# Side-chain swaps in a nanobody against a Streptomyces SUKH-3 protein

The site on this Streptomyces SUKH-3 domain-containing protein posed a problem of mixed chemistry. Hydrophobic side chains lay among acids and arginines, so a binder had to cover nonpolar surface while accommodating the charges beside it. All structures and binding effects here were computed and would need experimental confirmation.

Target sequence: MTSSPHRNKDEKAVSPQLTHEEIETRLRAAGWQPGRDAGAEAAELMRATTAGLAARGCSATPSPAAVAFLREFALLDLERPFGERTEHCVFAARFFSEGDAEAIKELSDDLRQPLFPVAFERIENGVVLIDPLDRFFYTHWSGPYYLGHGKYEVLSSLLTGAHEDAEEFFV

Starting nanobody: QVQLVESGGGLVRTGGSLRLSCAASGSDLSDLMFKWYRQAPGLQREWIATIYSKTLTLYASSVEGRFTGSRENEETVYLYLNNLEPEDTAVYYCEVLNFASRTYYWGQGTQVTVSS

Predicted complex (target, then binder):
Amino acid sequence: MTSSPHRNKDEKAVSPQLTHEEIETRLRAAGWQPGRDAGAEAAELMRATTAGLAARGCSATPSPAAVAFLREFALLDLERPFGERTEHCVFAARFFSEGDAEAIKELSDDLRQPLFPVAFERIENGVVLIDPLDRFFYTHWSGPYYLGHGKYEVLSSLLTGAHEDAEEFFV
Amino acid sequence: QVQLVESGGGLVRTGGSLRLSCAASGSDLSDLMFKWYRQAPGLQREWIATIYSKTLTLYASSVEGRFTGSRENEETVYLYLNNLEPEDTAVYYCEVLNFASRTYYWGQGTQVTVSS
Repeated sequence: MTSSPHRNKDEKAVSPQLTHEEIETRLRAAGWQPGRDAGAEAAELMRATTAGLAARGCSATPSPAAVAFLREFALLDLERPFGERTEHCVFAARFFSEGDAEAIKELSDDLRQPLFPVAFERIENGVVLIDPLDRFFYTHWSGPYYLGHGKYEVLSSLLTGAHEDAEEFFV
Repeated sequence: QVQLVESGGGLVRTGGSLRLSCAASGSDLSDLMFKWYRQAPGLQREWIATIYSKTLTLYASSVEGRFTGSRENEETVYLYLNNLEPEDTAVYYCEVLNFASRTYYWGQGTQVTVSS
């Protein structure tokens, strides 16, 4: 996620952007440790997320993949350099615009998978979503993006801005 | 728009305690998450605590067990600094995230100095 809608049309969002060690270093600085289980935080956040979507007429139920992800990462705030600034990706998404809700519904329909919000990203104000297949997506005004499969790929993508068009995954 | 005022810093001897406060004012104060950072001279700033609600607080490992965060209400949080050591000397900053606007605000900081 750069100043343009796309960072690079041919760029793959997975490896070898950052090593696991590099990712874990950034996570520890945000309050993470191996084996983190933030069950109470995740439960509170999932209720808030569901309520925020319901306020926009959207229904969402967290899949087992969403629950597992949020139990590990709930409330963490990952910082990323962006030009002269530091920007944030916060694993807490509880307020949604009508545009957010419409984008989530449209993407869910295109993927034929339910989606659950697990973060927002500050640079482009997009919502990070997980499906039941442990795949991560990102809403954006220029169209949705794919951020990876599994926690290490999405974390690398969020920390580097790597991504690819979600259209590749439409069914 | 949110403004933050930190207070409670000062000079304290090793082993002493302080209470820092952070008060938010302005418009749209209904959905705030507070964070505490500190920055010692010549070092990068360090995240030390996140105060999400009255019951949910996260701590950096460097301060866990010695520092306690609490939230009085939607607009005010505290950070209790106990068993202070010279290495805790820093400017302590409050940051807040407004979830609705996704906007961050910083206070001016409050100096904590721990002497032998």

Numbering ran sequentially along each chain, without an antibody scheme. Each mutant was made from, and compared with, the reference: the leading design at that point, initially the starting nanobody.

## 1. L97→I

Binder L97, in CDR3, rested against target V90 and F120. The L97→I mutant was predicted to bind less strongly. Isoleucine only grazed target D77 and V90 and no longer reached F120. Although equal to leucine in size, it branches nearer the backbone, which may have suited this patch less well.

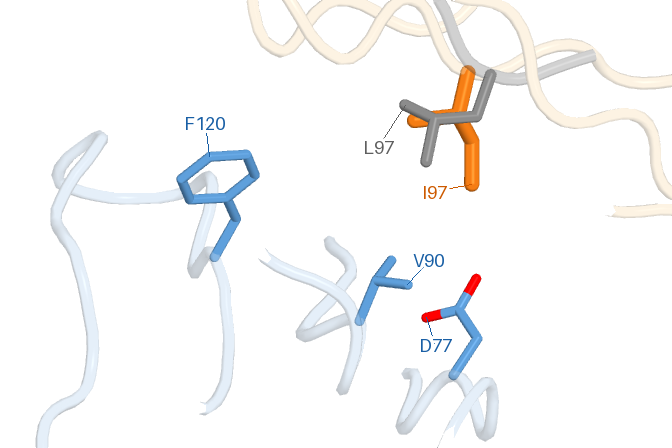
L97→I with target D77, V90 and F120, showing the old side chain in gray, the new in orange and target residues in blue. Each close-up shows one of several predicted models, with close polar atoms joined by dashes; the discussion ignores those that don't recur across predictions.

## 2. R102→Q

Binder R102, in CDR3, formed a salt bridge with target D100, hydrogen-bonded to the backbone of F95 and N125, and lay against F120. With R102→Q, the predicted association was weaker. Glutamine retained the F120 contact and a main-chain hydrogen bond to target R122. Shorter and neutral, it lost the polar bonds of arginine's tip, the likely cost.

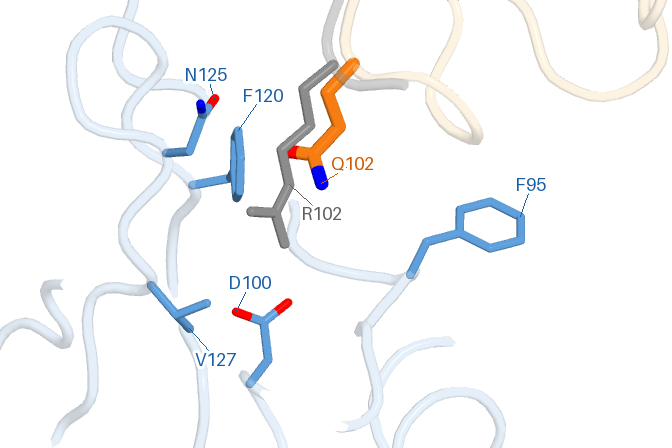
R102→Q with target F95, D100, F120, N125 and V127.

## 3. Y52→R and L56→Y

In CDR2, binder Y52 touched target E44 and L75 and hydrogen-bonded to R94, while binder L56 touched target E41 and E44. Together, the swaps were expected to make a far inferior binder. The pose shifted, with the new arginine close to target R94 and the new tyrosine hydrogen-bonded to R36 and touching E41 and L75. Repulsion between the arginines was plausible, but neither swap was tested alone.

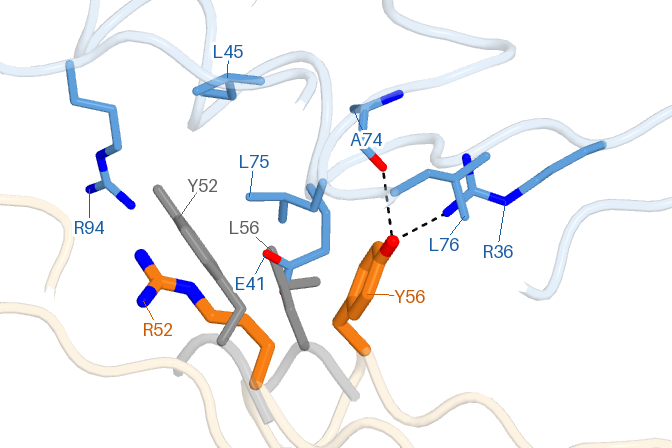
Y52→R and L56→Y with target R36, E41, L45, A74, L75, L76 and R94.

## 4. L97→S

This swap removed the binder leucine that covered target V90 and F120. The computed interface was poorer than that of the reference. Serine hydrogen-bonded to target R122, but this apparently could not repay the lost hydrophobic contact.

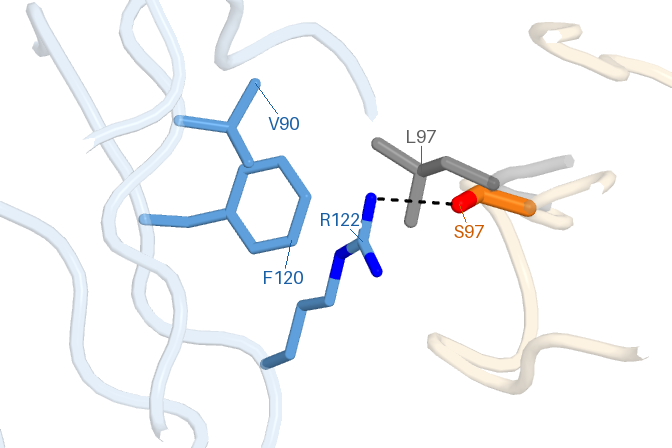
L97→S with target V90, F120 and R122.

## 5. F99→I

Binder F99, in CDR3, lay against target A92, R94 and F120. Following F99→I, the complex was predicted to be less stable. Isoleucine kept A92 and R94 but missed F120, suggesting that a smaller aliphatic group filled the space less well than a ring.

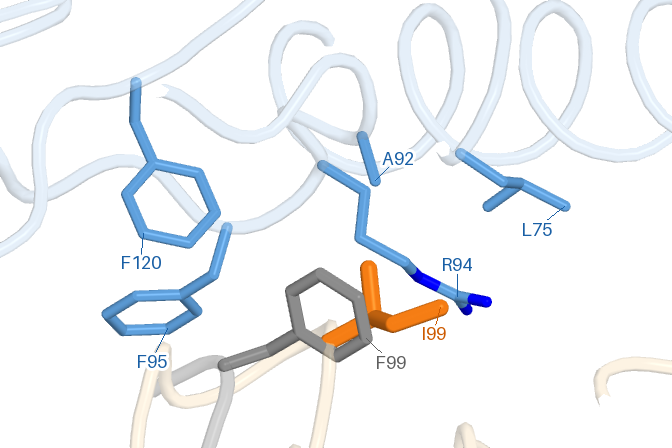
F99→I with target L75, A92, R94, F95 and F120.

## 6. F99→A

Here the binder ring beside target A92, R94 and F120 was cut back to a methyl group. Predicted binding fell sharply. The mutant could not be placed reliably on the target, so no new contacts could be assigned. The ring's bulk probably helped to anchor the binder.

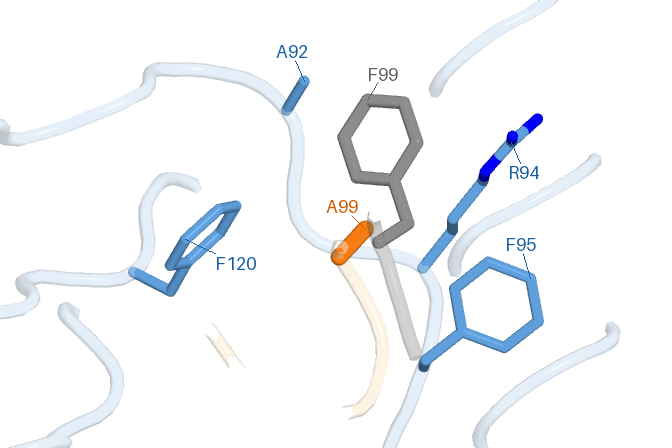
F99→A with target A92, R94, F95 and F120.

## 7. L58→F

Binder L58, in CDR2, touched target L75. The L58→F mutant was predicted to bind more strongly, and it became the reference. Phenylalanine contacted target G31 and L76, while binder L56 took up L75 and binder S53 and T55 gained hydrogen bonds to target E41. The larger nonpolar side chain seemed to seat the whole loop more favorably.

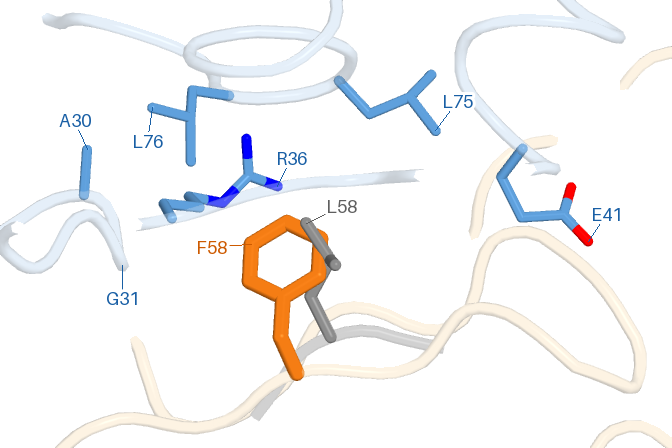
L58→F with target A30, G31, R36, E41, L75 and L76.

## 8. R102→T

In the new reference, binder R102 still paired with target D100 and hydrogen-bonded to the F95 backbone. With R102→T, the modelled association was weaker. Threonine preserved the contact with target F120 and the main-chain bond to R122, but presumably lacked the reach and charge for the rest.

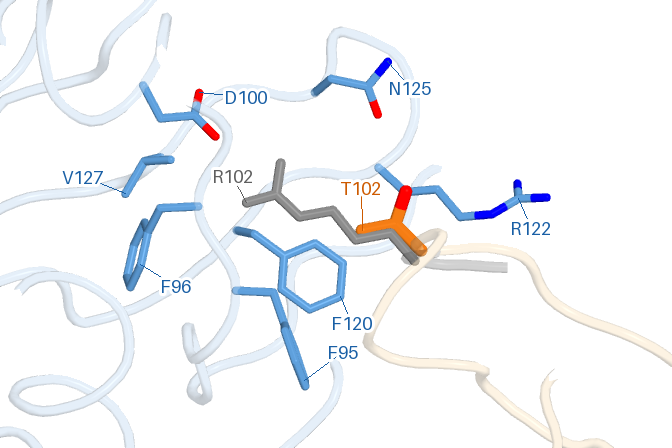
R102→T with target F95, F96, D100, F120, R122, N125 and V127.

## 9. R102→F

An aromatic ring replaced the binder arginine that linked target D100, F95 and F120. For predicted binding, this mutant was far inferior to the reference. Phenylalanine touched target F120 but lost the bonds to D100 and F95, and binder L97 and F99 both lost F120. The ring may have crowded its neighbors, compounding the loss of charge.

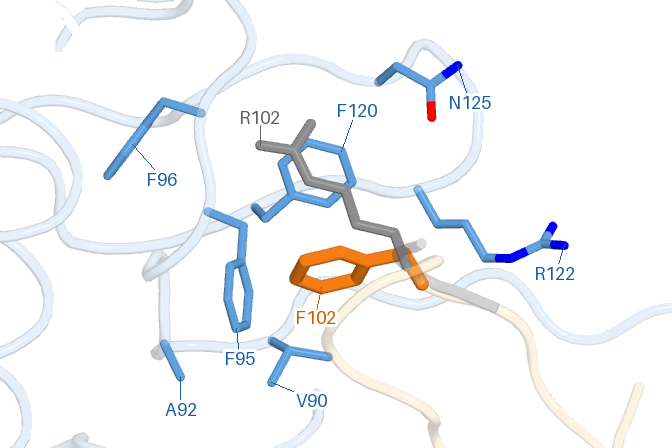
R102→F with target V90, A92, F95, F96, F120, R122 and N125.

## 10. Y104→F

Binder Y104, in CDR3, hydrogen-bonded to target D77 and leaned on H88 and R122. The modelled interface was better after Y104→F, and the swap was carried forward. The ring kept both H88 and R122, and binder Y37 gained further contact with target E79. The lost hydrogen bond may not have repaid the cost of stripping water from the hydroxyl, although the contacts did not settle this.

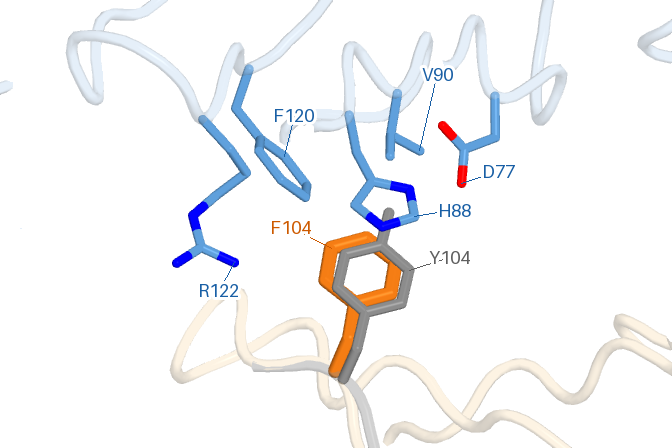
Y104→F with target D77, H88, V90, F120 and R122.

## 11. T57→I and A100→K

Binder T57, in CDR2, had no persistent target contact, and binder A100, in CDR3, touched target F95. Following both swaps, the complex was predicted to be more stable, and the pair entered the reference. Isoleucine still made no lasting contact, and lysine still touched F95. Binder Y52 gained a hydrogen bond to target E44 and contact with R94, while binder S53 and T55 released target E41. The benefit may have been indirect and could not be assigned to either swap.

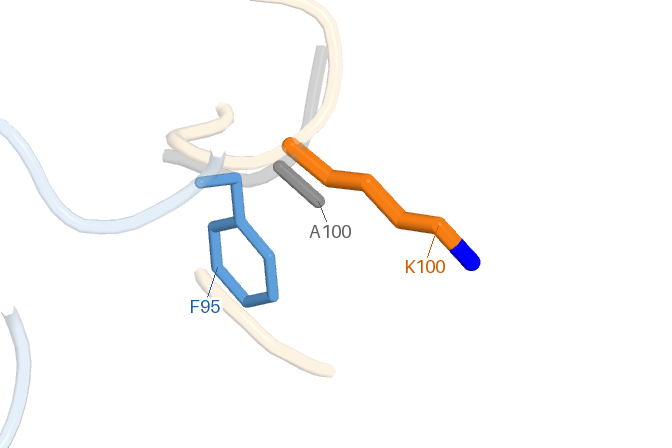
A100→K with target F95.

## 12. F58→D

Binder F58 now rested on target L75 and L76. With F58→D, predicted binding went down. Aspartate touched target G31 and formed a salt bridge with R36, but left both leucines, and binder Y52 lost target E44. The ion pair was apparently a poor exchange for nonpolar cover.

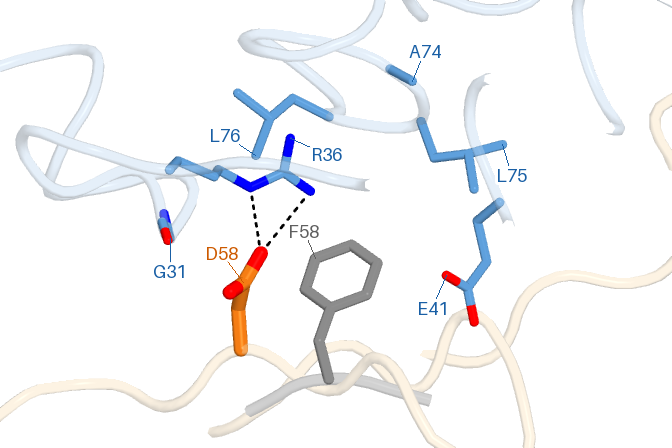
F58→D with target G31, R36, E41, A74, L75 and L76.

## 13. Y52→M

Binder Y52 hydrogen-bonded to target E44 and lay against L75 and R94. The Y52→M mutant was predicted to bind much less strongly. Methionine kept only L75, and binder L56 lost target A40 and E44. Tyrosine's rigid ring and hydroxyl seemed to serve this mixed surface as a flexible thioether could not.

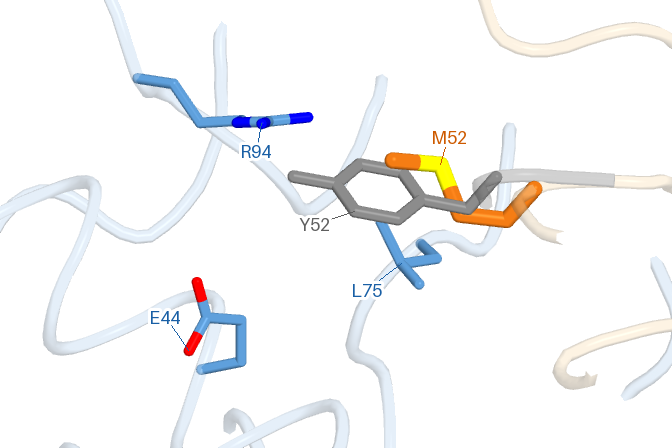
Y52→M with target E44, L75 and R94.

## 14. F99→E

Binder F99 by now contacted target A92, R94 and F95. With F99→E, the computed association was far weaker. Glutamate formed a salt bridge with target R94 and touched F95 but lost A92, while binder Y52 lost target E44 and R94. As with isoleucine and alanine, the missing ring was a likely cause, and complementary charge did not compensate.

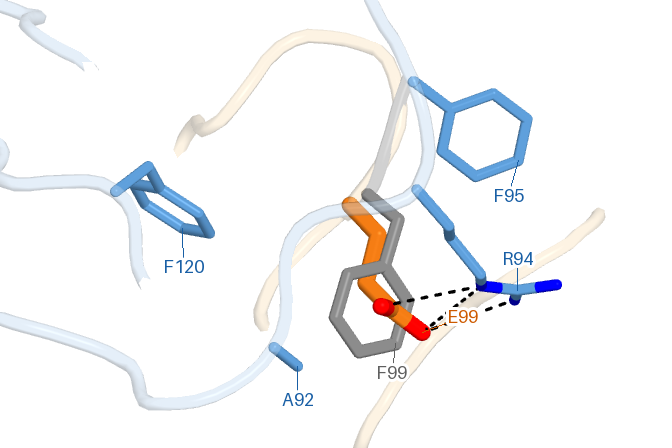
F99→E with target A92, R94, F95 and F120.

## 15. L97→F

This swap enlarged the binder leucine lying against target V90 and F120. It was expected to make the binder far inferior to the reference. The ring touched only V90, and binder F104 also lost target F120. All three replacements at this position gave up F120, suggesting a need for leucine's particular shape.

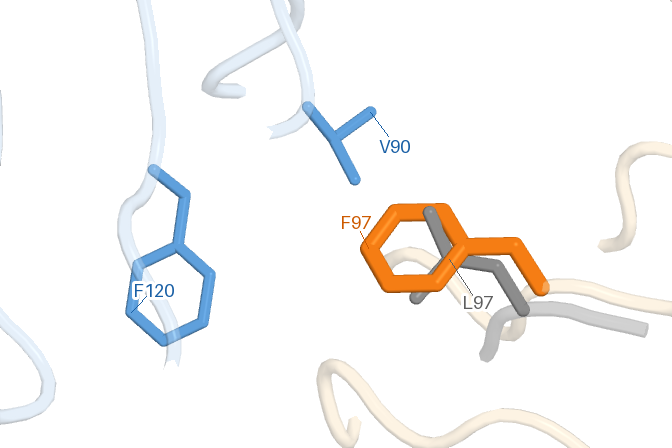
L97→F with target V90 and F120.

## 16. F58→Y

A hydroxyl was added to the binder ring that covered target L75 and L76. The predicted interface was worse than that of the reference. Tyrosine touched L75 and hydrogen-bonded to its backbone but lost L76. Satisfying the hydroxyl may have drawn the ring out of position.

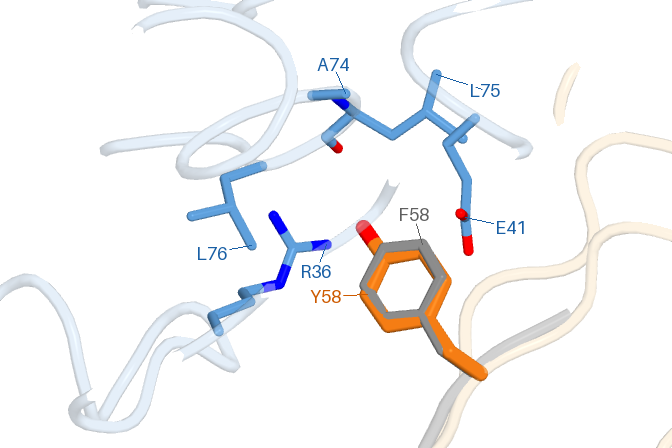
F58→Y with target R36, E41, A74, L75 and L76.

## The final design and what the target favored

The best design was mutant 11, carrying T57→I, L58→F, A100→K and Y104→F. It was predicted to bind far better than the starting nanobody, with a confidently modelled interface.

Final nanobody: QVQLVESGGGLVRTGGSLRLSCAASGSDLSDLMFKWYRQAPGLQREWIATIYSKTLIFYASSVEGRFTGSRENEETVYLYLNNLEPEDTAVYYCEVLNFKSRTFYWGQGTQVTVSS

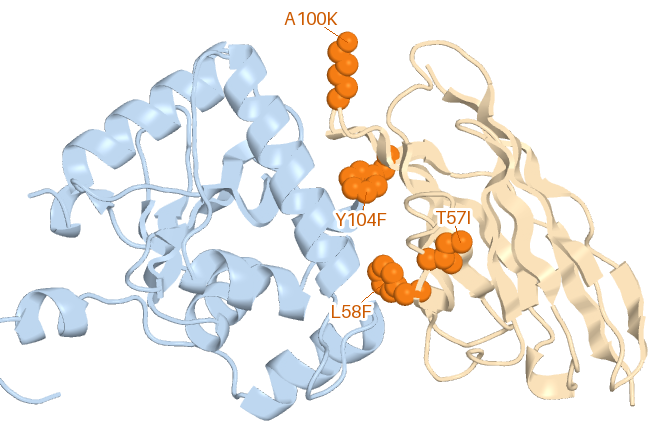
The whole final complex, with the target pale blue, the binder pale orange and side chains that differ from the start as orange spheres.

In the binder's CDR3, the predictions favored leucine at 97 against target V90 and F120, and phenylalanine at 99 against target A92, R94 and F95. They favored arginine at 102, long and charged enough to engage target D100 and the F95 backbone, and a ring without a hydroxyl at 104, against target H88 and R122.

In CDR2, they favored tyrosine at 52, spanning target E44, L75 and R94, and phenylalanine at 58, over target L75 and L76. Binder I57 and K100 were supported only as a pair. Binder D31 and K35 formed salt bridges with target R94 and D77, respectively, but were never varied.

The predictions argued against resizing or reshaping binder L97, removing the charge at 102, or losing the rings at 52 and 99. Above all, they disfavored trading fitted nonpolar contact for an isolated polar bond: at binder positions 58, 97 and 99, each swap that gave the side chain a new salt bridge or hydrogen bond lowered predicted binding.